# An antibody against a STAS/SEC14 domain protein

## The starting interface

Let's begin with an antibody Fv and its target, a STAS/SEC14 domain-containing protein from Myxococcota.

Target sequence: MSECIFKWVKKDDLMVGVNTAGPIDDKTWAAFMEDFTAGDFSYYIGGTLGILEVSPVQRRQAAVALREHSMGLVVITDDVLVRGVVTAVSWLGAKVRSFAWKDFDRAMDHINIVDRKQEVTEILDRLRAECLAELEAQREERRRSLHG

Starting design: VH: EVQLQESGPSLVKPSQTLSLTCSVTGDSITSDAWSWIRKFPGNKLEYMGYIDGGGNTDYHPSLKSRISITRDTSKNQYYLQLNSVTTEDTATYYCARFFTEYWGQGTSVTVSS VL: DIVLTQSPATLSVTPGDSVSLSCRASQSVLRLLHWYQQKSHESPRLLIKYAKKLDSGIPSRFSGSGSGTDFTLSINSVETEDFGMYFCQQDYGLPLTFGGGTKLEIK

The predicted pose of the binder on its target:
């Protein structure tokens, strides 16, 4: 099972992340949690390109980190399993919602940053491209292993 | 503002079940997680467990065989049951919101013959 | 279990002094470390969340620092209402655990 590719960036008061399918390795998770709990941004936008496999421990730690009421938090995903994870996190008091990719405008409206939609889109597109490039590199390495 | 209030007996005999109620006002118990914490003589705090907004529970491993946390959403209350108590369960019991800026006043429970 | 070791156990000071209280975790808890104050006959009160962030309404003389395993609560110019017990608590790992506490008392 390939671990997910999870990339994020902080810019001004935004923290934006994109992930591919798979479980999150402990090193990547620790790095994400360190940045996320630093408290130096006002908005988190996460976009999923596949099923993010989040352990029960990781879900609880995410809920602890997301509980700050003053932060605008959304997850953009077409995956029903990811939406279920977001719901479970919200049961621990975290103020996070999920939206489908087709509902991106509503997600920006929900956290009151519609005027910054283009800025967020540009960041998401860059991170998506980085994730897809790394995913393609992993597929190439796996294909070589099967034929070598 | 969120307020929590514990209620229940102050004295329980060994081998019996300790039952406590936490009444919550100012927030719905379905919108957050809610915990039980106890403070032993000597100022040691122990996190006993919680019930989340969906009704799922997590318990301290040392208590797992004898603890139960339940709720009644229509009364906006949640409950602690601790079975087979001994004198070592003597403590002040607190209810608290899980990540907690809101604690109840605490209720002193003595386990004695 | 993640053990949180607080030191010193007791700290005797005069109002106006500045103090630091230590909390050491047996393994990394990242920044998921919180500080509480408990005065006599009162419930615990959250002071600092996520190692460094003051809770709403907490005076600015309180501050927190650290990440990983070593954490410090600092009080700049202790006031008479600050005397009491101070606990650290982690919610990185299960079970959730508290430190043994530091008693801040008048000299």

The structures and binding outcomes you will see are all computed, with no affinity measurements behind them. H: and L: mark the antibody's heavy and light chains, each numbered sequentially, and residues without a prefix belong to the target.

On the heavy side, H:A33, H:Y50 and H:D52 gather around a hydrophobic patch at W91 and L92, while H:F98 and H:F99 rest on V64. On the light side, CDR-L3 lies along the helix carrying R60, Q61 and V64, and CDR-L1 reaches the helix carrying M33 and E34. Salt bridges tie the antibody to E34, R67 and E68.

## CDR-L3 and the hydrophobic patch

Our first candidate makes CDR-L3 more acidic with L:D91->E, L:Y92->D and L:G93->E. The original aspartate and tyrosine hydrogen-bond through their backbones to R60 and Q61 and pack against V64 and Q61, respectively; the glycine grazes R60. Predicted binding is far weaker, and the complex has no reliable pose. Clustered charge or the missing ring could be responsible, but we can't separate the edits.

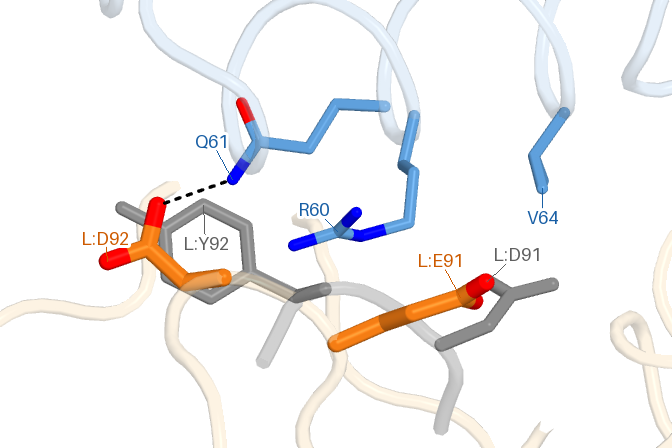
L:D91->E and L:Y92->D beside R60, Q61 and V64, with old side chains gray, new ones orange and target residues blue. Dashes in these pictures mark polar contacts in a single prediction; only those that persist from model to model count as bonds in the text.

Now take H:A33->Y, in CDR-H1, where the alanine sits against L92. This also gives much weaker predicted binding. The antibody's placement becomes uncertain, plausibly because a tyrosine cannot fit where a methyl group did.

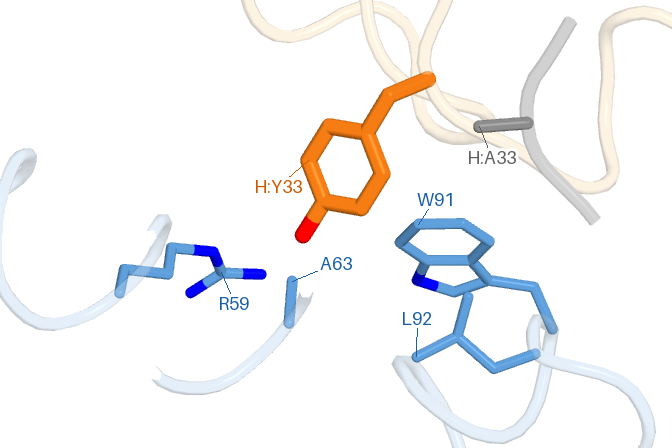
H:A33->Y with R59, A63, W91 and L92.

Next come L:K49->N and L:D91->N. The framework lysine forms a salt bridge with E68, and the aspartate lies against V64, its backbone bonded to R60. Predicted binding is stronger, making this the best design so far. L:N91 keeps the aspartate's contacts, L:N49 has no lasting partner, and CDR-L1 gives up contacts with A30, E34 and Q61. A neutral amide may sit more comfortably beside hydrophobic V64, although either edit could account for the gain.

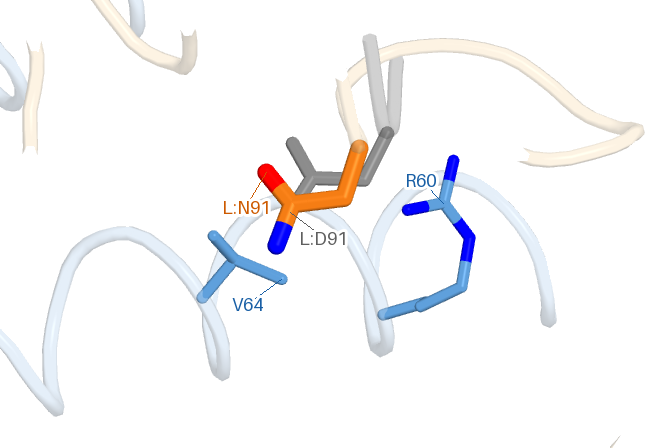
L:D91->N with R60 and V64.

With those asparagines in place, consider L:Y92->W. The tyrosine leans on Q61, and its backbone bonds to R60 and Q61. Predicted binding is essentially unchanged, so tyrosine stays. The tryptophan preserves those interactions and reaches W29, A30 and M33, while H:F98 picks up R67. The contacts don't explain why this extra packing brings no benefit.

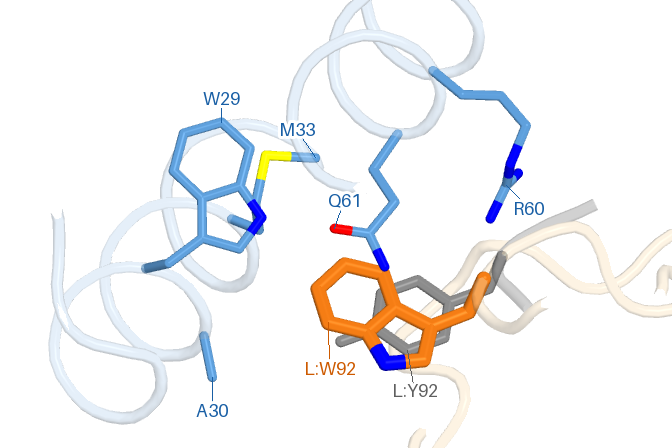
L:Y92->W with W29, A30, M33, R60 and Q61.

What about L:Y92->M, replacing that same ring on Q61 with a flexible chain? Here predicted binding is far weaker, with no dependable arrangement of the partners. Since tryptophan is tolerated, the position probably needs a flat aromatic surface.

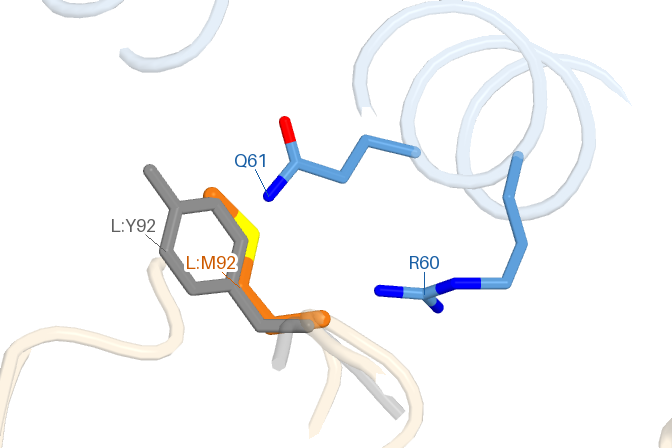
L:Y92->M, laid onto the earlier design's pose, with R60 and Q61.

One position back, L:N91->M replaces the asparagine that touches V64 and bonds through its backbone to R60. The result is much weaker predicted binding and an unresolved pose. Aspartate and asparagine both fit here, which suggests a space suited to a short polar side chain.

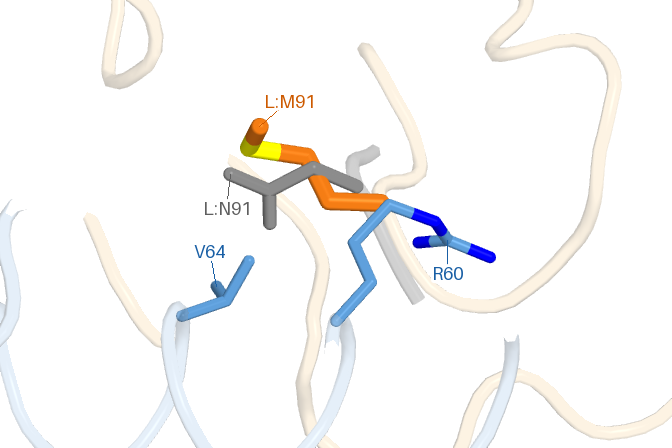
L:N91->M with R60 and V64.

## The loops around the central helix

The next candidate combines H:G53->L, L:R31->K and L:Y92->I. The CDR-H2 glycine makes a backbone-to-backbone hydrogen bond with W91. The CDR-L1 arginine now packs on T37 and A38 and bonds to the T37 backbone, and the tyrosine rests on Q61. Predicted binding comes out far weaker, with no trustworthy structure. Losing the ring might be enough, given the methionine result, but the other edits may contribute.

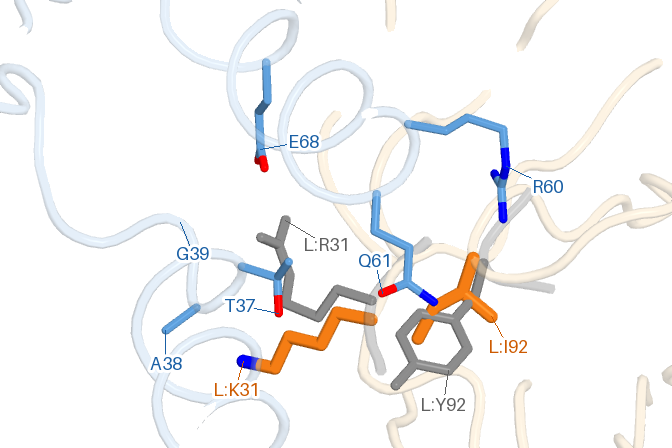
L:Y92->I and L:R31->K, laid onto the earlier design's pose, with T37, A38, G39, R60, Q61 and E68.

Now try H:R97->Y, L:Y50->F and L:L96->I. The arginine sits near the like-charged R67, the CDR-L2 tyrosine packs on V64 and E68 and hydrogen-bonds to their backbones, and the leucine only brushes R60. Together they leave predicted binding much weaker and the placement in doubt. Phenylalanine lacks the hydroxyl that presumably makes those bonds, which is one possible cause.

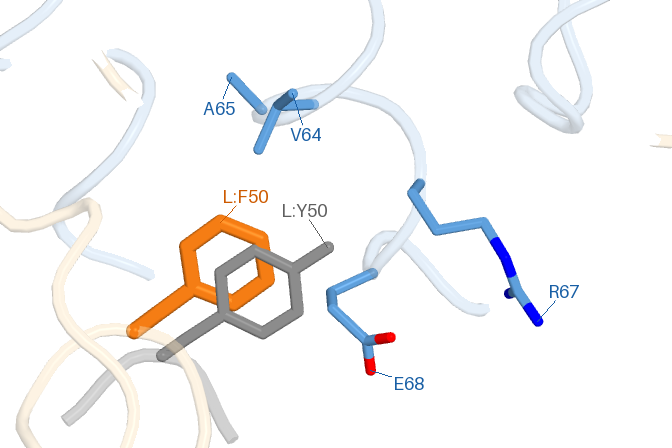
L:Y50->F with V64, A65, R67 and E68.

H:G53->F and L:G93->E replace two glycines, one bonded to the W91 backbone and the other just within reach of R60. Again predicted binding is far weaker, and no convincing pose emerges. Either site may need glycine's small size or backbone freedom.

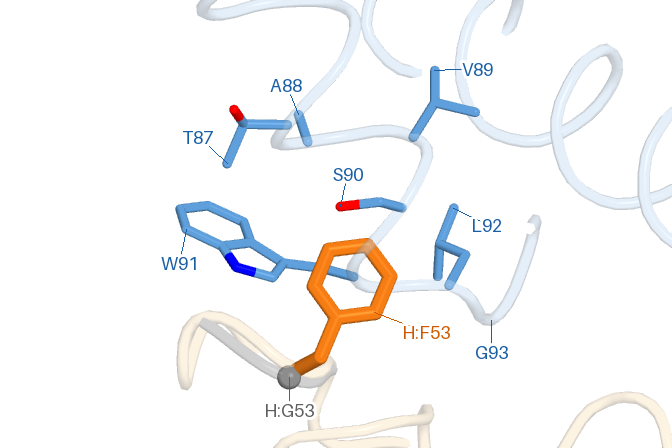
H:G53->F, laid onto the earlier design's pose, with target residues T87 through G93.

Further along CDR-L3, L:L94->S replaces a leucine packed against R60. This gives stronger predicted binding, and we carry it forward. The serine hydrogen-bonds to R60, the L:G93 backbone does too, and L:L96 now packs against that arginine. A small polar side chain seems to let the loop close around R60, offering its charged tip partners that leucine cannot.

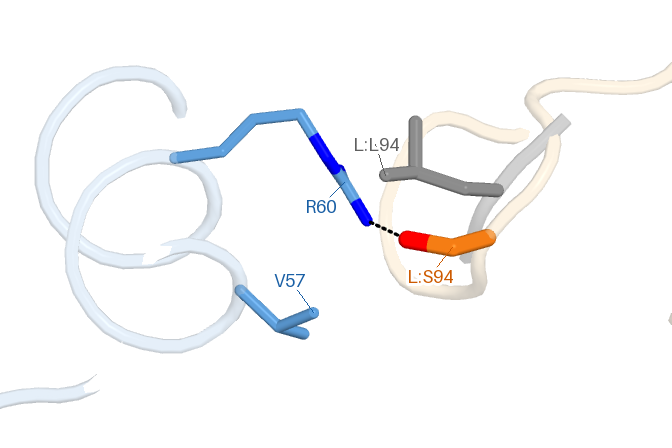
L:L94->S with V57 and R60.

From there we make H:G53->A, H:F98->Y and L:N91->D. The glycine bonds to W91, the CDR-H3 phenylalanine nestles among R60, V64 and L92, and the asparagine contacts R60 and V64. Much weaker predicted binding follows, without a credible pose. The starting design accommodates that aspartate, so suspicion leans toward the added methyl or a hydroxyl in largely hydrophobic surroundings, though neither is tested alone.

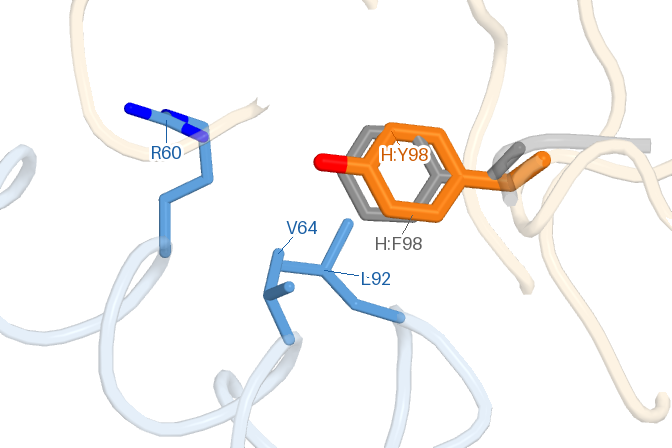
H:F98->Y with R60, V64 and L92.

## The charged rim and its neighbors

Let's turn to L:L30->V, L:Y50->R and L:Y92->W. The leucine packs on M33 and E34, L:Y50 holds the backbone at V64 and E68, and L:Y92 lies on Q61. Predicted binding is stronger, and this becomes the best design so far.

The valine keeps the leucine's contacts, and the tryptophan again reaches W29, A30 and M33. L:R50 hydrogen-bonds to the backbones of V64, A65 and R67; arginine is a good donor for carbonyls exposed at a helix end. Meanwhile H:R97 gains a salt bridge with E68 as L:R31 loses one, and H:E101 comes close to that like charge. L:R31 also trades its bond to the T37 backbone for one to E34's. Tryptophan alone made no difference earlier, so the gain may come from the other edits or from the combination.

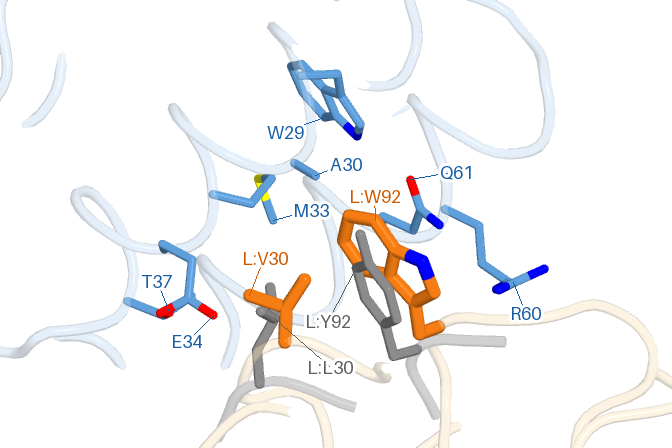
L:Y92->W and L:L30->V with W29, A30, M33, E34, T37, R60 and Q61.

On that background come H:D52->F, L:R31->S and L:N49->E. The aspartate packs on W91, the arginine bonds to E34 and T37 and touches A38, and the asparagine skims R67. Predicted binding is far weaker, and the pose cannot be trusted. Serine would forfeit the salt bridge to E34, glutamate may repel E68, and phenylalanine may crowd W91; any of these could matter.

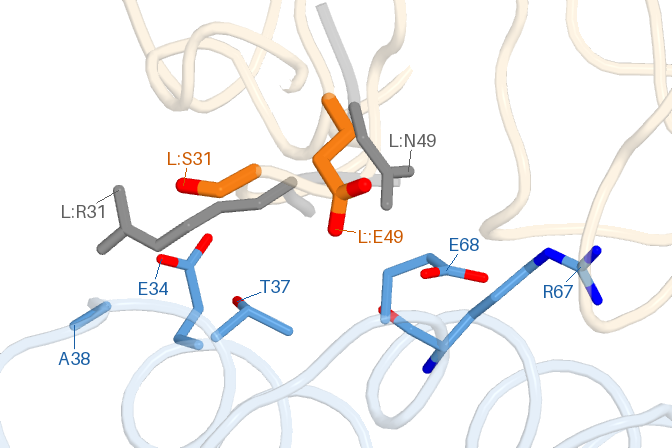
L:R31->S and L:N49->E, laid onto the earlier design's pose, with E34, T37, A38, R67 and E68.

Now consider H:Y50->P with H:R97->L. The tyrosine packs on L92, and the arginine pairs with E68 while lying close to R67. The pair yields weaker predicted binding. Proline makes no sustained contact, leucine hardly reaches R67, and H:F98 and H:F99 rearrange around R60 and R67. Relieving the repulsion with R67 apparently doesn't make up for the lost packing and salt bridge.

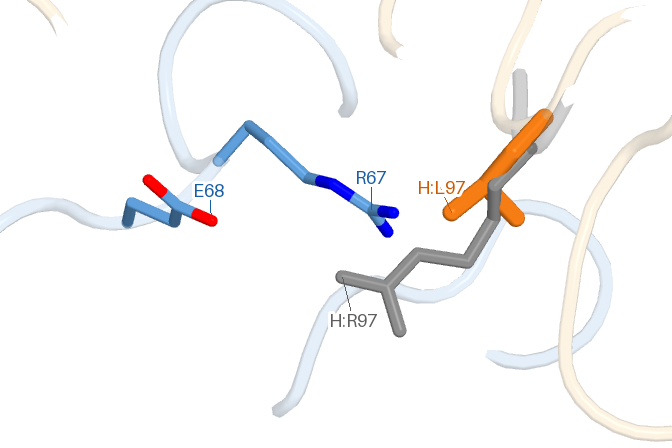
H:R97->L with R67 and E68.

## What this surface asks for

The best design overall carries L:L30->V, L:K49->N, L:Y50->R, L:D91->N, L:Y92->W and L:L94->S, with the heavy chain unchanged. Its predicted binding is far stronger than the starting design's, and its interface is modelled with confidence.

Final design: VH: EVQLQESGPSLVKPSQTLSLTCSVTGDSITSDAWSWIRKFPGNKLEYMGYIDGGGNTDYHPSLKSRISITRDTSKNQYYLQLNSVTTEDTATYYCARFFTEYWGQGTSVTVSS VL: DIVLTQSPATLSVTPGDSVSLSCRASQSVVRLLHWYQQKSHESPRLLINRAKKLDSGIPSRFSGSGSGTDFTLSINSVETEDFGMYFCQQNWGSPLTFGGGTKLEIK

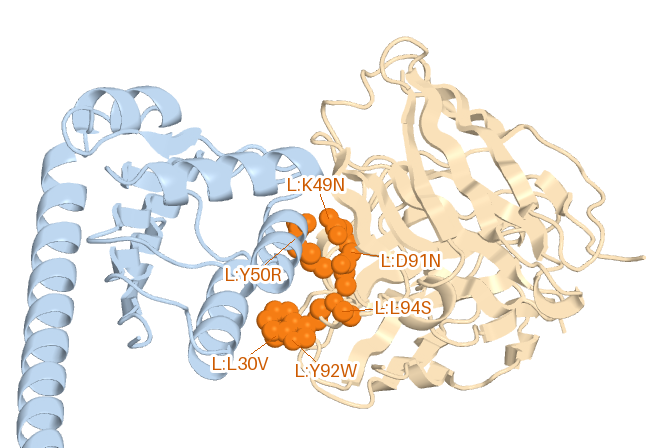
The whole final complex, with the target pale blue, the binder pale orange and side chains that differ from the start as orange spheres.

So what do the predictions favor? Around R60, Q61 and V64, they favor a short polar residue at L:91, an aromatic ring at L:92 and a small hydrogen-bonding side chain at L:94. At W91 and L92, they favor keeping H:A33 small. The evidence is less direct for keeping H:G53 and L:G93 as glycines and H:Y50 and H:F98 as packing rings, because these change only alongside other residues.

With the same caution, the rim appears to suit a hydrogen-bond donor at L:50 for the backbone near V64, and arginines at L:31 and H:97 facing E34 and E68. The predictions argue against bulk at H:33, methionine at L:91 or L:92, and crowding CDR-L3 with acidic side chains.